Mutations in a nanobody designed against ribosomal protein bL21

The starting design was a 118-residue nanobody (VHH) that had no reliably predicted position on its target, the large ribosomal subunit protein bL21. All structures and binding outcomes described here were computed, not measured.

Target sequence: MYVIVEINGQQFKAEQGKKLFVHHIQNAESGAVVEFDKVLLVDNNGEVTVGVPTVEGAKVVCEVLSPLVKGDKVLVFHKKRRKGYRKLNGHRQQFTEVSIKEVIA

Starting nanobody: QVQLVETGGGLVQPGGSLKLSCAASGSISHFNYMGWYRQAPGKQRELVATMSSDGRTISEDSVKGRFTISRDNAKNTVYLQMNSLKPEDTAVYYCNANRYSHYARAYWGQGTQVTVSS

The predicted pose of the binder on its target:
């Protein structure tokens, strides 16, 4: 069984025992238990329930493993067409690593 | 300020039972989850069992059917009844309480040693 859960405007496939890297949760601490209840879809081995907009009573229960993880450096192009050059900038996304302890559907 | 105080640890023979207790005191009286983690020597701390404020429980598979979590909301206290204890259950057991309205906050007790040995 898996669900599609919305966390901070992004959609994730969530299955018990799997890990997610979500957008950084401010002031999260390792060992915190958090719930995400914006469940958009439940797929129970081919039996699909679609939320309108969410599936009532469904939630994903997570444990915070690493409160802050920086992602790979993302290269951002700034085109300067008048000069014929591109400017390259680095940026690193901030994430919270969570473990999915239970999916309630 | 929040303080979590664990009691009930000790030495027990395999197959025995212990009941852990953790009382929360301080200015915060409502926690979304209260529960128990454990850490064996050389291992990472792992969730054992936790209970939501509305009574929903999550337990690790290895303890299901042997450990029962309960809460007393009036006393702001969580319990862990541990039955059929095995040597593999030997660890320091930590009380954990969580509040996540605007922040994902975790509060921890000092830990209580549980030793299962013949």
């Amino acid at each position: 069984m898996y669900v599609i859960v919305e966390i901070n405007g992004q959609q994730f496939k969530a299955e018990q025992g799997k890990k997610l890297f979500v957008h950084h949760i401010q002031n999260a601490e390792s060992g915190a238990v958090v719930e995400f209840d914006k469940v958009l879809l439940v797929d129970n081995n081919g039996e699909v329930t679609v939320g309108v907009p969410t599936v009532e009573g469904a939630k994903v229960v997570c444990e915070v493993l690493s409160p802050l993880v920086k992602g790979d450096k993302v290269l951002v192009f700034h085109k300067k067409r008048r000069k014929g050059y591109r400017k390259l900038n680095g940026h690193r996304q901030q994430f919270t690593e969570v473990s999915i302890k239970e999916v309630i559907a | 300020q929040v303080q979590l105080v664990e009691t009930g640890g000790g030495l027990v023979q395999p197959g025995g039972s212990l009941k852990l207790s953790c009382a929360a005191s301080g200015s915060i009286s409502h926690f979304n989850y209260m529960g128990w983690y454990r850490q064996a020597p050389g291992k990472q701390r792992e969730l054992v069992a936790t209970m939501s404020s509305d009574g929903r429980t999550i337990s690790e598979d290895s303890v299901k059917g042997r450990f029962t979590i309960s809460r007393d909301n009036a006393k702001n206290t969580v319990y862990l009844q541990m039955n059929s204890l095995k040597p593999e259950d030997t660890a320091v057991y930590y009380c954990n309480a969580n509040r996540y309205s605007h922040y994902a906050r975790a509060y921890w007790g000092q830990g209580t040693q549980v030793t299962v040995s013949s």

Numbering runs sequentially along each chain and follows no antibody scheme. Each round mutated the template, meaning the best nanobody so far.

In round 1, Y103F in CDR3 was predicted to make binding weaker. The mutation removed a hydroxyl and kept the ring, but neither version docked convincingly, so no contact could account for the loss.

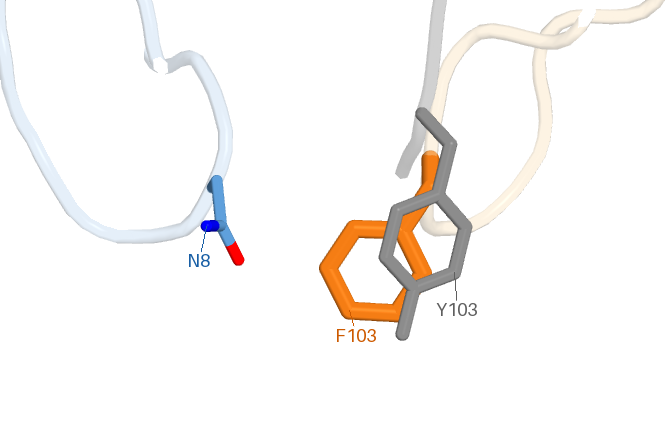
Y103F near target N8, with the old binder laid onto the new pose (old side chain gray, new orange, target residues blue). These views use one predicted model apiece and draw its polar contacts as dashes; the discussion ignores those that don't recur across predictions.

In round 2, the CDR3 substitution R105Y reduced predicted affinity. An aromatic ring replaced a flexible, positively charged side chain, and the nanobody's placement stayed uncertain.

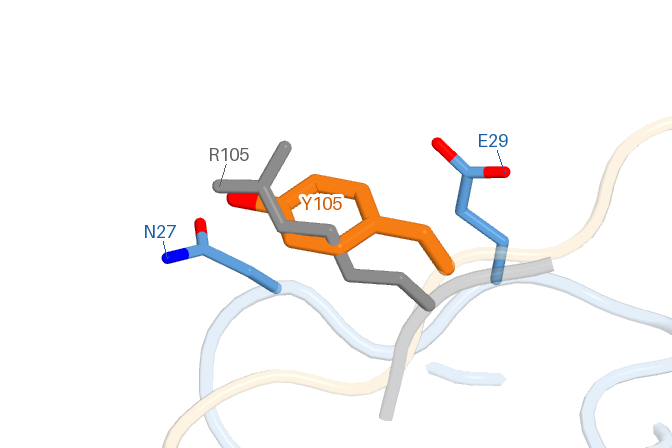
R105Y with target N27 and E29.

In round 3, the binder bearing I58F in CDR2 was expected to stick less well than the template. The residue remained hydrophobic but grew bulkier, with no dependable contacts before or after.

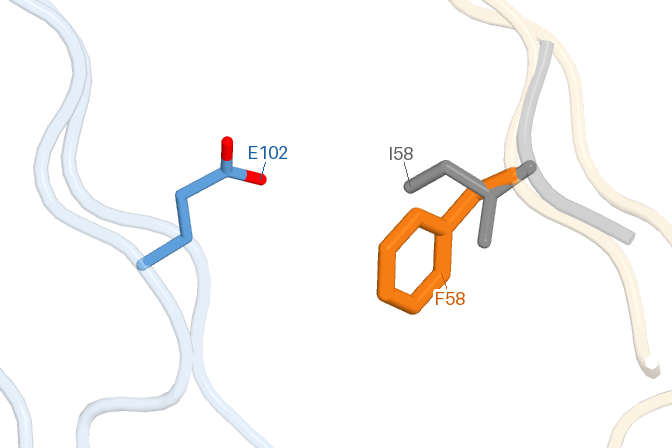
I58F with target E102, the old binder laid onto the new pose.

In round 4, the R56S/I58V/N96V variant seemed, as modelled, to bind less strongly than the template. It shortened two CDR2 side chains, removing a charge, and made a polar CDR3 residue hydrophobic. No clear binding mode emerged, and the three effects could not be separated.

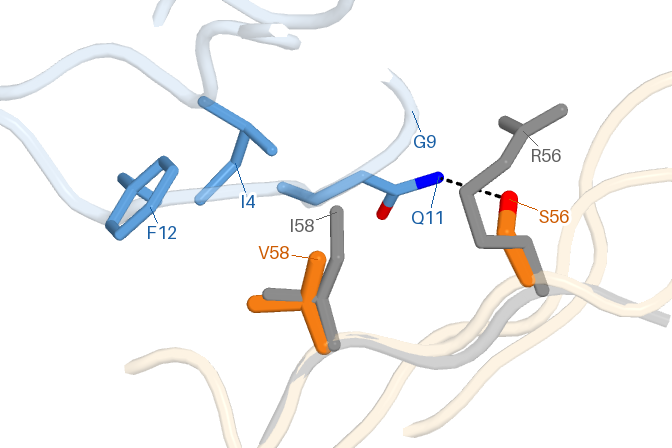
R56S and I58V with target I4, G9, Q11 and F12, the old binder laid onto the new pose.

In round 5, the prediction was that Y33H/T57H/A106K would make binding weaker. Histidines entered CDR1 and CDR2, and a long, charged lysine replaced alanine in CDR3. The interface remained undefined, leaving the cause open.

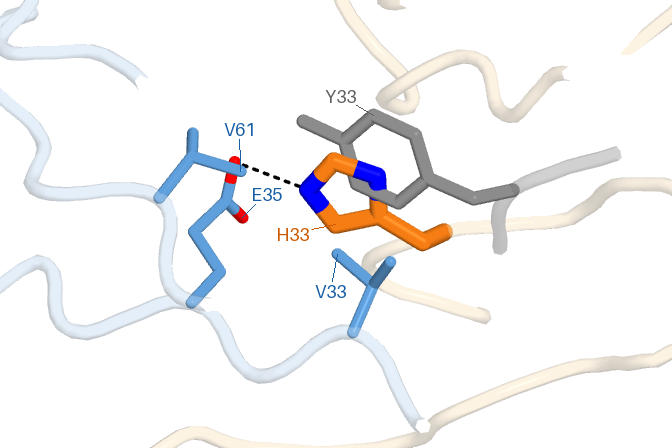
Y33H with target V33, E35 and V61.

In round 6, Y33W/T57D/Y103N was roughly neutral for predicted affinity. A larger CDR1 ring, an added CDR2 acid and the loss of a CDR3 ring together left the docking unresolved. The starting design remained the template.

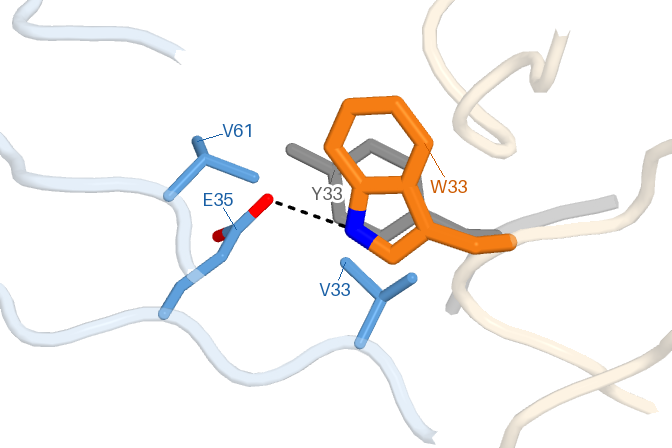
Y33W with target V33, E35 and V61.

In round 7, the binder bearing N98W in CDR3 was computed to hold the target less well than the template. A small amide gave way to the bulkiest side chain, and neither model was reliable enough to show why this hurt.

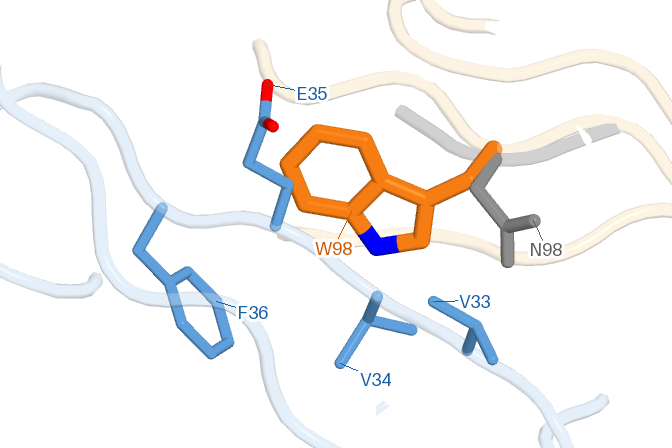
N98W with target V33, V34, E35 and F36, the old binder laid onto the new pose.

In round 8, the Y33K variant appeared in the prediction to bind less strongly than the template. Exchanging the CDR1 ring for a positive charge did not settle the nanobody on the target, and the mutation was dropped.

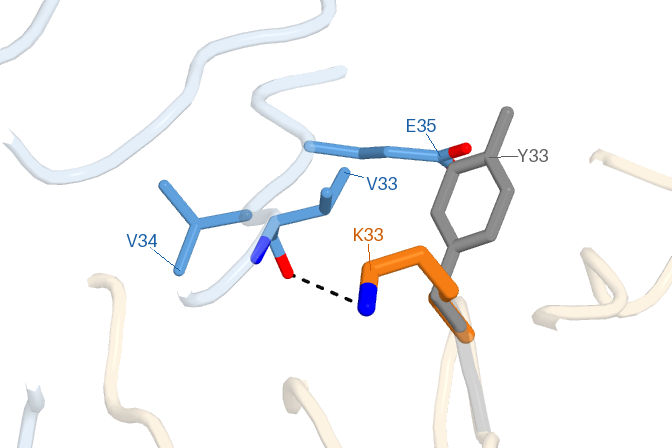
Y33K with target V33, V34 and E35, the old binder laid onto the new pose.

In round 9, N98S was predicted to make binding much stronger. The previously unplaced nanobody now adopted a well-defined pose, in which S98 of CDR3 rested against target A32 and V33 and hydrogen-bonded to the V33 backbone. These target residues lie in a strand, and a short hydroxyl side chain may reach its backbone where asparagine or tryptophan would crowd it. The N98S design became the template.

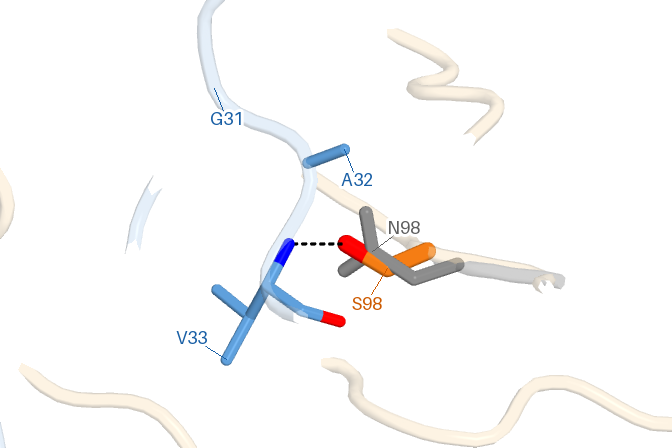
N98S with target G31, A32 and V33.

In round 10, the CDR2 substitution D54S left predicted affinity about unchanged. Neither residue engaged the target consistently. Binder R56 no longer lay near the like-charged target K59, but relieving that potential repulsion brought no evident gain, and D54 was kept.

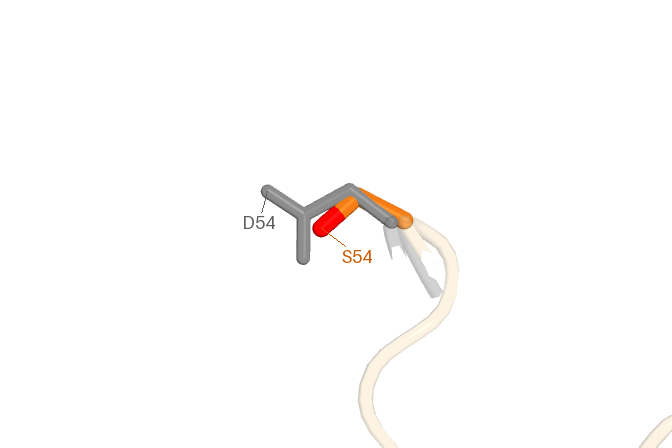
D54S, with no target residue close enough to be drawn.

In round 11, the binder bearing Y33L was expected to stick far less well than the template. Binder Y33 had lain against target V33, E35 and V61 and hydrogen-bonded to E35. Leucine kept only the V33 contact, and the pose changed. Tyrosine probably suited this patch because its ring could span the valines while its hydroxyl reached the acid.

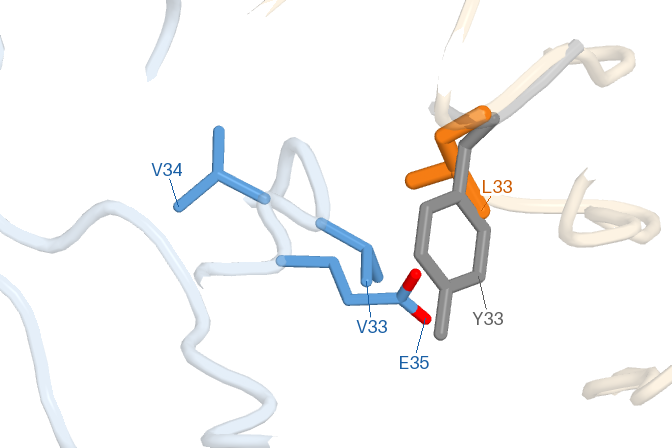
Y33L with target V33, V34 and E35, the old binder laid onto the new pose.

In round 12, the R56W/S98V/A104N variant seemed, as modelled, to bind far less strongly than the template. Binder R56 had formed a salt bridge with target E35 and touched I104, while binder A104 had met target A28 and shared a backbone hydrogen bond with E29. The variant removed the arginine's charge and the S98 hydroxyl, enlarged the alanine, and could no longer be placed reliably. Any of these changes could have been responsible.

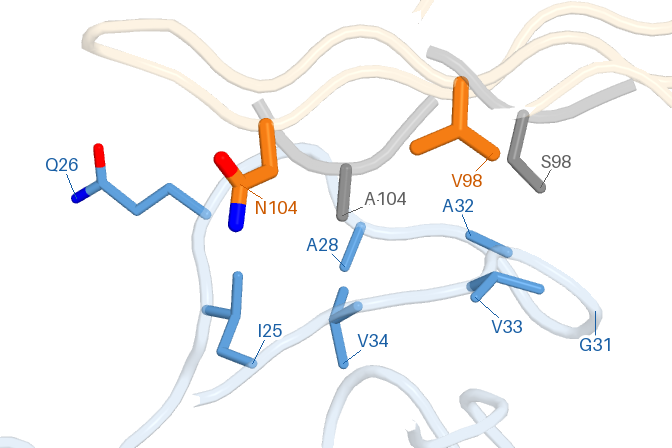
A104N and S98V with target I25, Q26, A28 and G31 through V34.

In round 13, the prediction was that H30D in CDR1 would make binding stronger. Neither histidine nor aspartate held a lasting contact with the target. Elsewhere, binder R105 came to rest against target E29, binder S98 lost contact with target A32, and binder Y100 left target V33 and V34. The effect may have been indirect, as these shifts did not clearly explain it. H30D was carried forward.

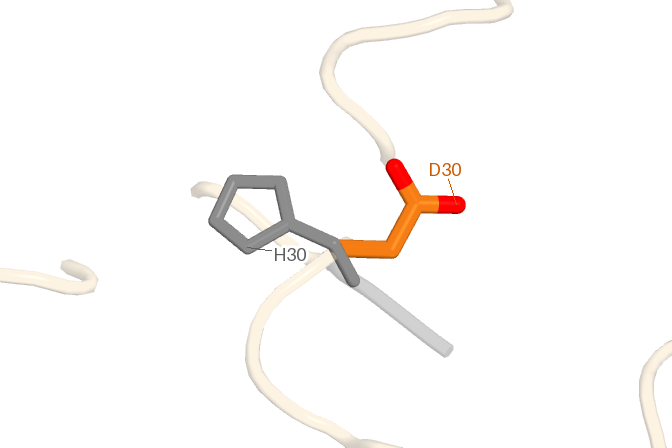
H30D, with no target residue close enough to be drawn.

In round 14, S53R/H102D/Y103S enhanced predicted affinity. Binder positions 53 in CDR2 and 102 in CDR3 had no stable target contact before or after. Binder Y103 had touched target I25 and V34, and serine gave up that packing. The contacts therefore did not explain the gain, and no single mutation could be credited. All three entered the template.

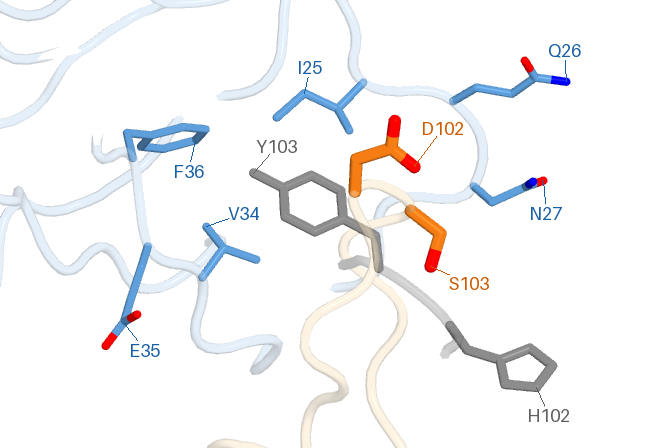
Y103S and H102D with target I25, Q26, N27, V34, E35 and F36.

In round 15, the binder bearing R105T was computed to hold the target far less well than the template. Arginine had lain against E29 in a target loop, whereas threonine only grazed target N27, E29 and A32. Neighbouring binder A106 also lost its packing against target G31. Binder Y100 gained contact with target V34 and a hydrogen bond to E35, which did not compensate. Arginine's reach and positive charge plausibly suited the glutamate, a reading consistent with the earlier loss from R105Y.

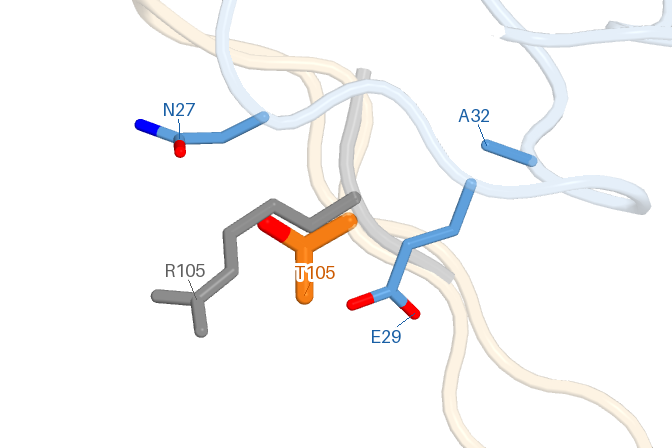
R105T with target N27, E29 and A32.

In round 16, the R56K/I58V/S98P variant appeared in the prediction to bind far less strongly than the template. Binder R56 had formed salt bridges with target E35 and E102, and binder I58 had nestled against target V61, K101 and E102. The variant had no trustworthy pose. Lysine lacks arginine's broad charged group, valine is shorter than isoleucine, and proline cannot donate the hydrogen bond that S98 made to the target backbone. Their separate contributions were not resolved.

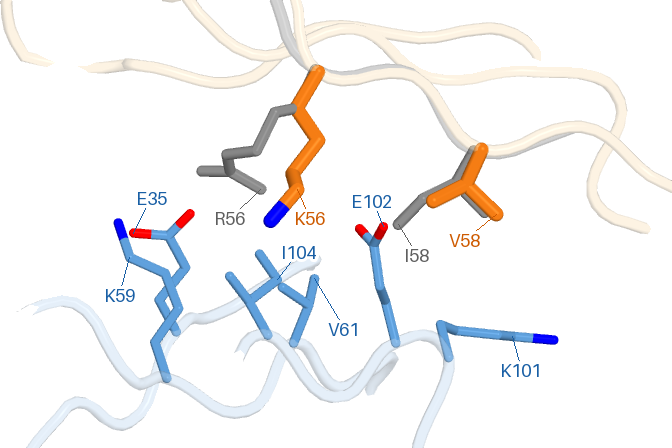
R56K and I58V with target E35, K59, V61, K101, E102 and I104, the variant laid onto the earlier design's pose.

In round 17, Y33I was predicted to make binding much weaker. Isoleucine still touched target V33 and E35, but lost tyrosine's contact with V61 and its hydrogen bond to E35, and the nanobody sat differently. As with leucine, hydrophobicity alone appeared insufficient here. The template kept Y33.

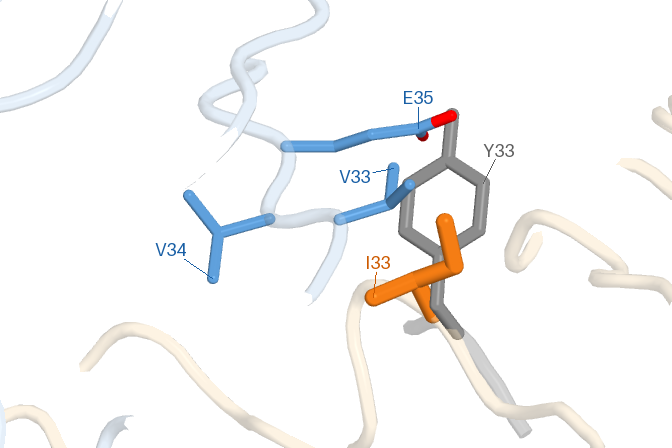
Y33I with target V33, V34 and E35, the old binder laid onto the new pose.

The best design was the template from round 14, carrying H30D/S53R/N98S/H102D/Y103S. It had a confidently modelled interface and was predicted to bind far better than the starting nanobody.

Final sequence: QVQLVETGGGLVQPGGSLKLSCAASGSISDFNYMGWYRQAPGKQRELVATMSRDGRTISEDSVKGRFTISRDNAKNTVYLQMNSLKPEDTAVYYCNASRYSDSARAYWGQGTQVTVSS

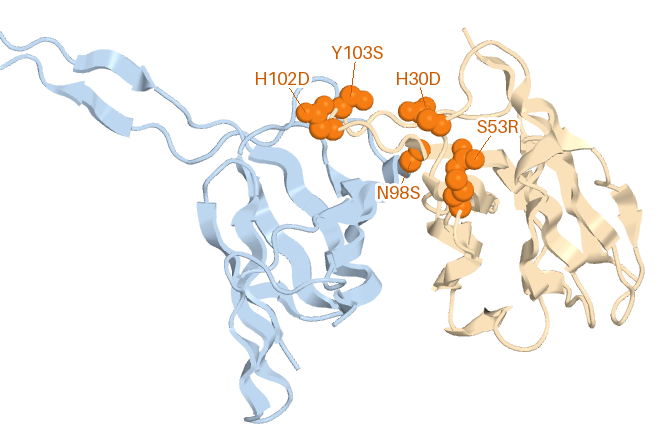
The whole final complex, with the target pale blue, the binder pale orange and side chains that differ from the start as orange spheres.

Overall, the predictions favored a binder that hydrogen-bonded to the target backbone at E29, G31 and V33. In CDR3, a small polar serine at position 98 bonded to V33 and gave the one large gain. Binder N96 bonded to G31, A104 and A106 bonded through their backbones to E29, and the long, basic R105 lay against that glutamate. From the framework, Y37 bonded to target G31 and E63, W108 covered G31, and L47 met K101.

On the target's strands, the predictions favored tyrosine at binder position 33, combining ring packing with a hydrogen bond to E35. The best design also kept arginine at 56, between target E35 and E102, and hydrophobic isoleucine at 58, against V61, although in the docked nanobody these two were changed only alongside other mutations. The changes to avoid, on these predictions, were aliphatic or basic replacements of Y33, threonine or tyrosine in place of R105, and tryptophan, and possibly valine or proline, at position 98.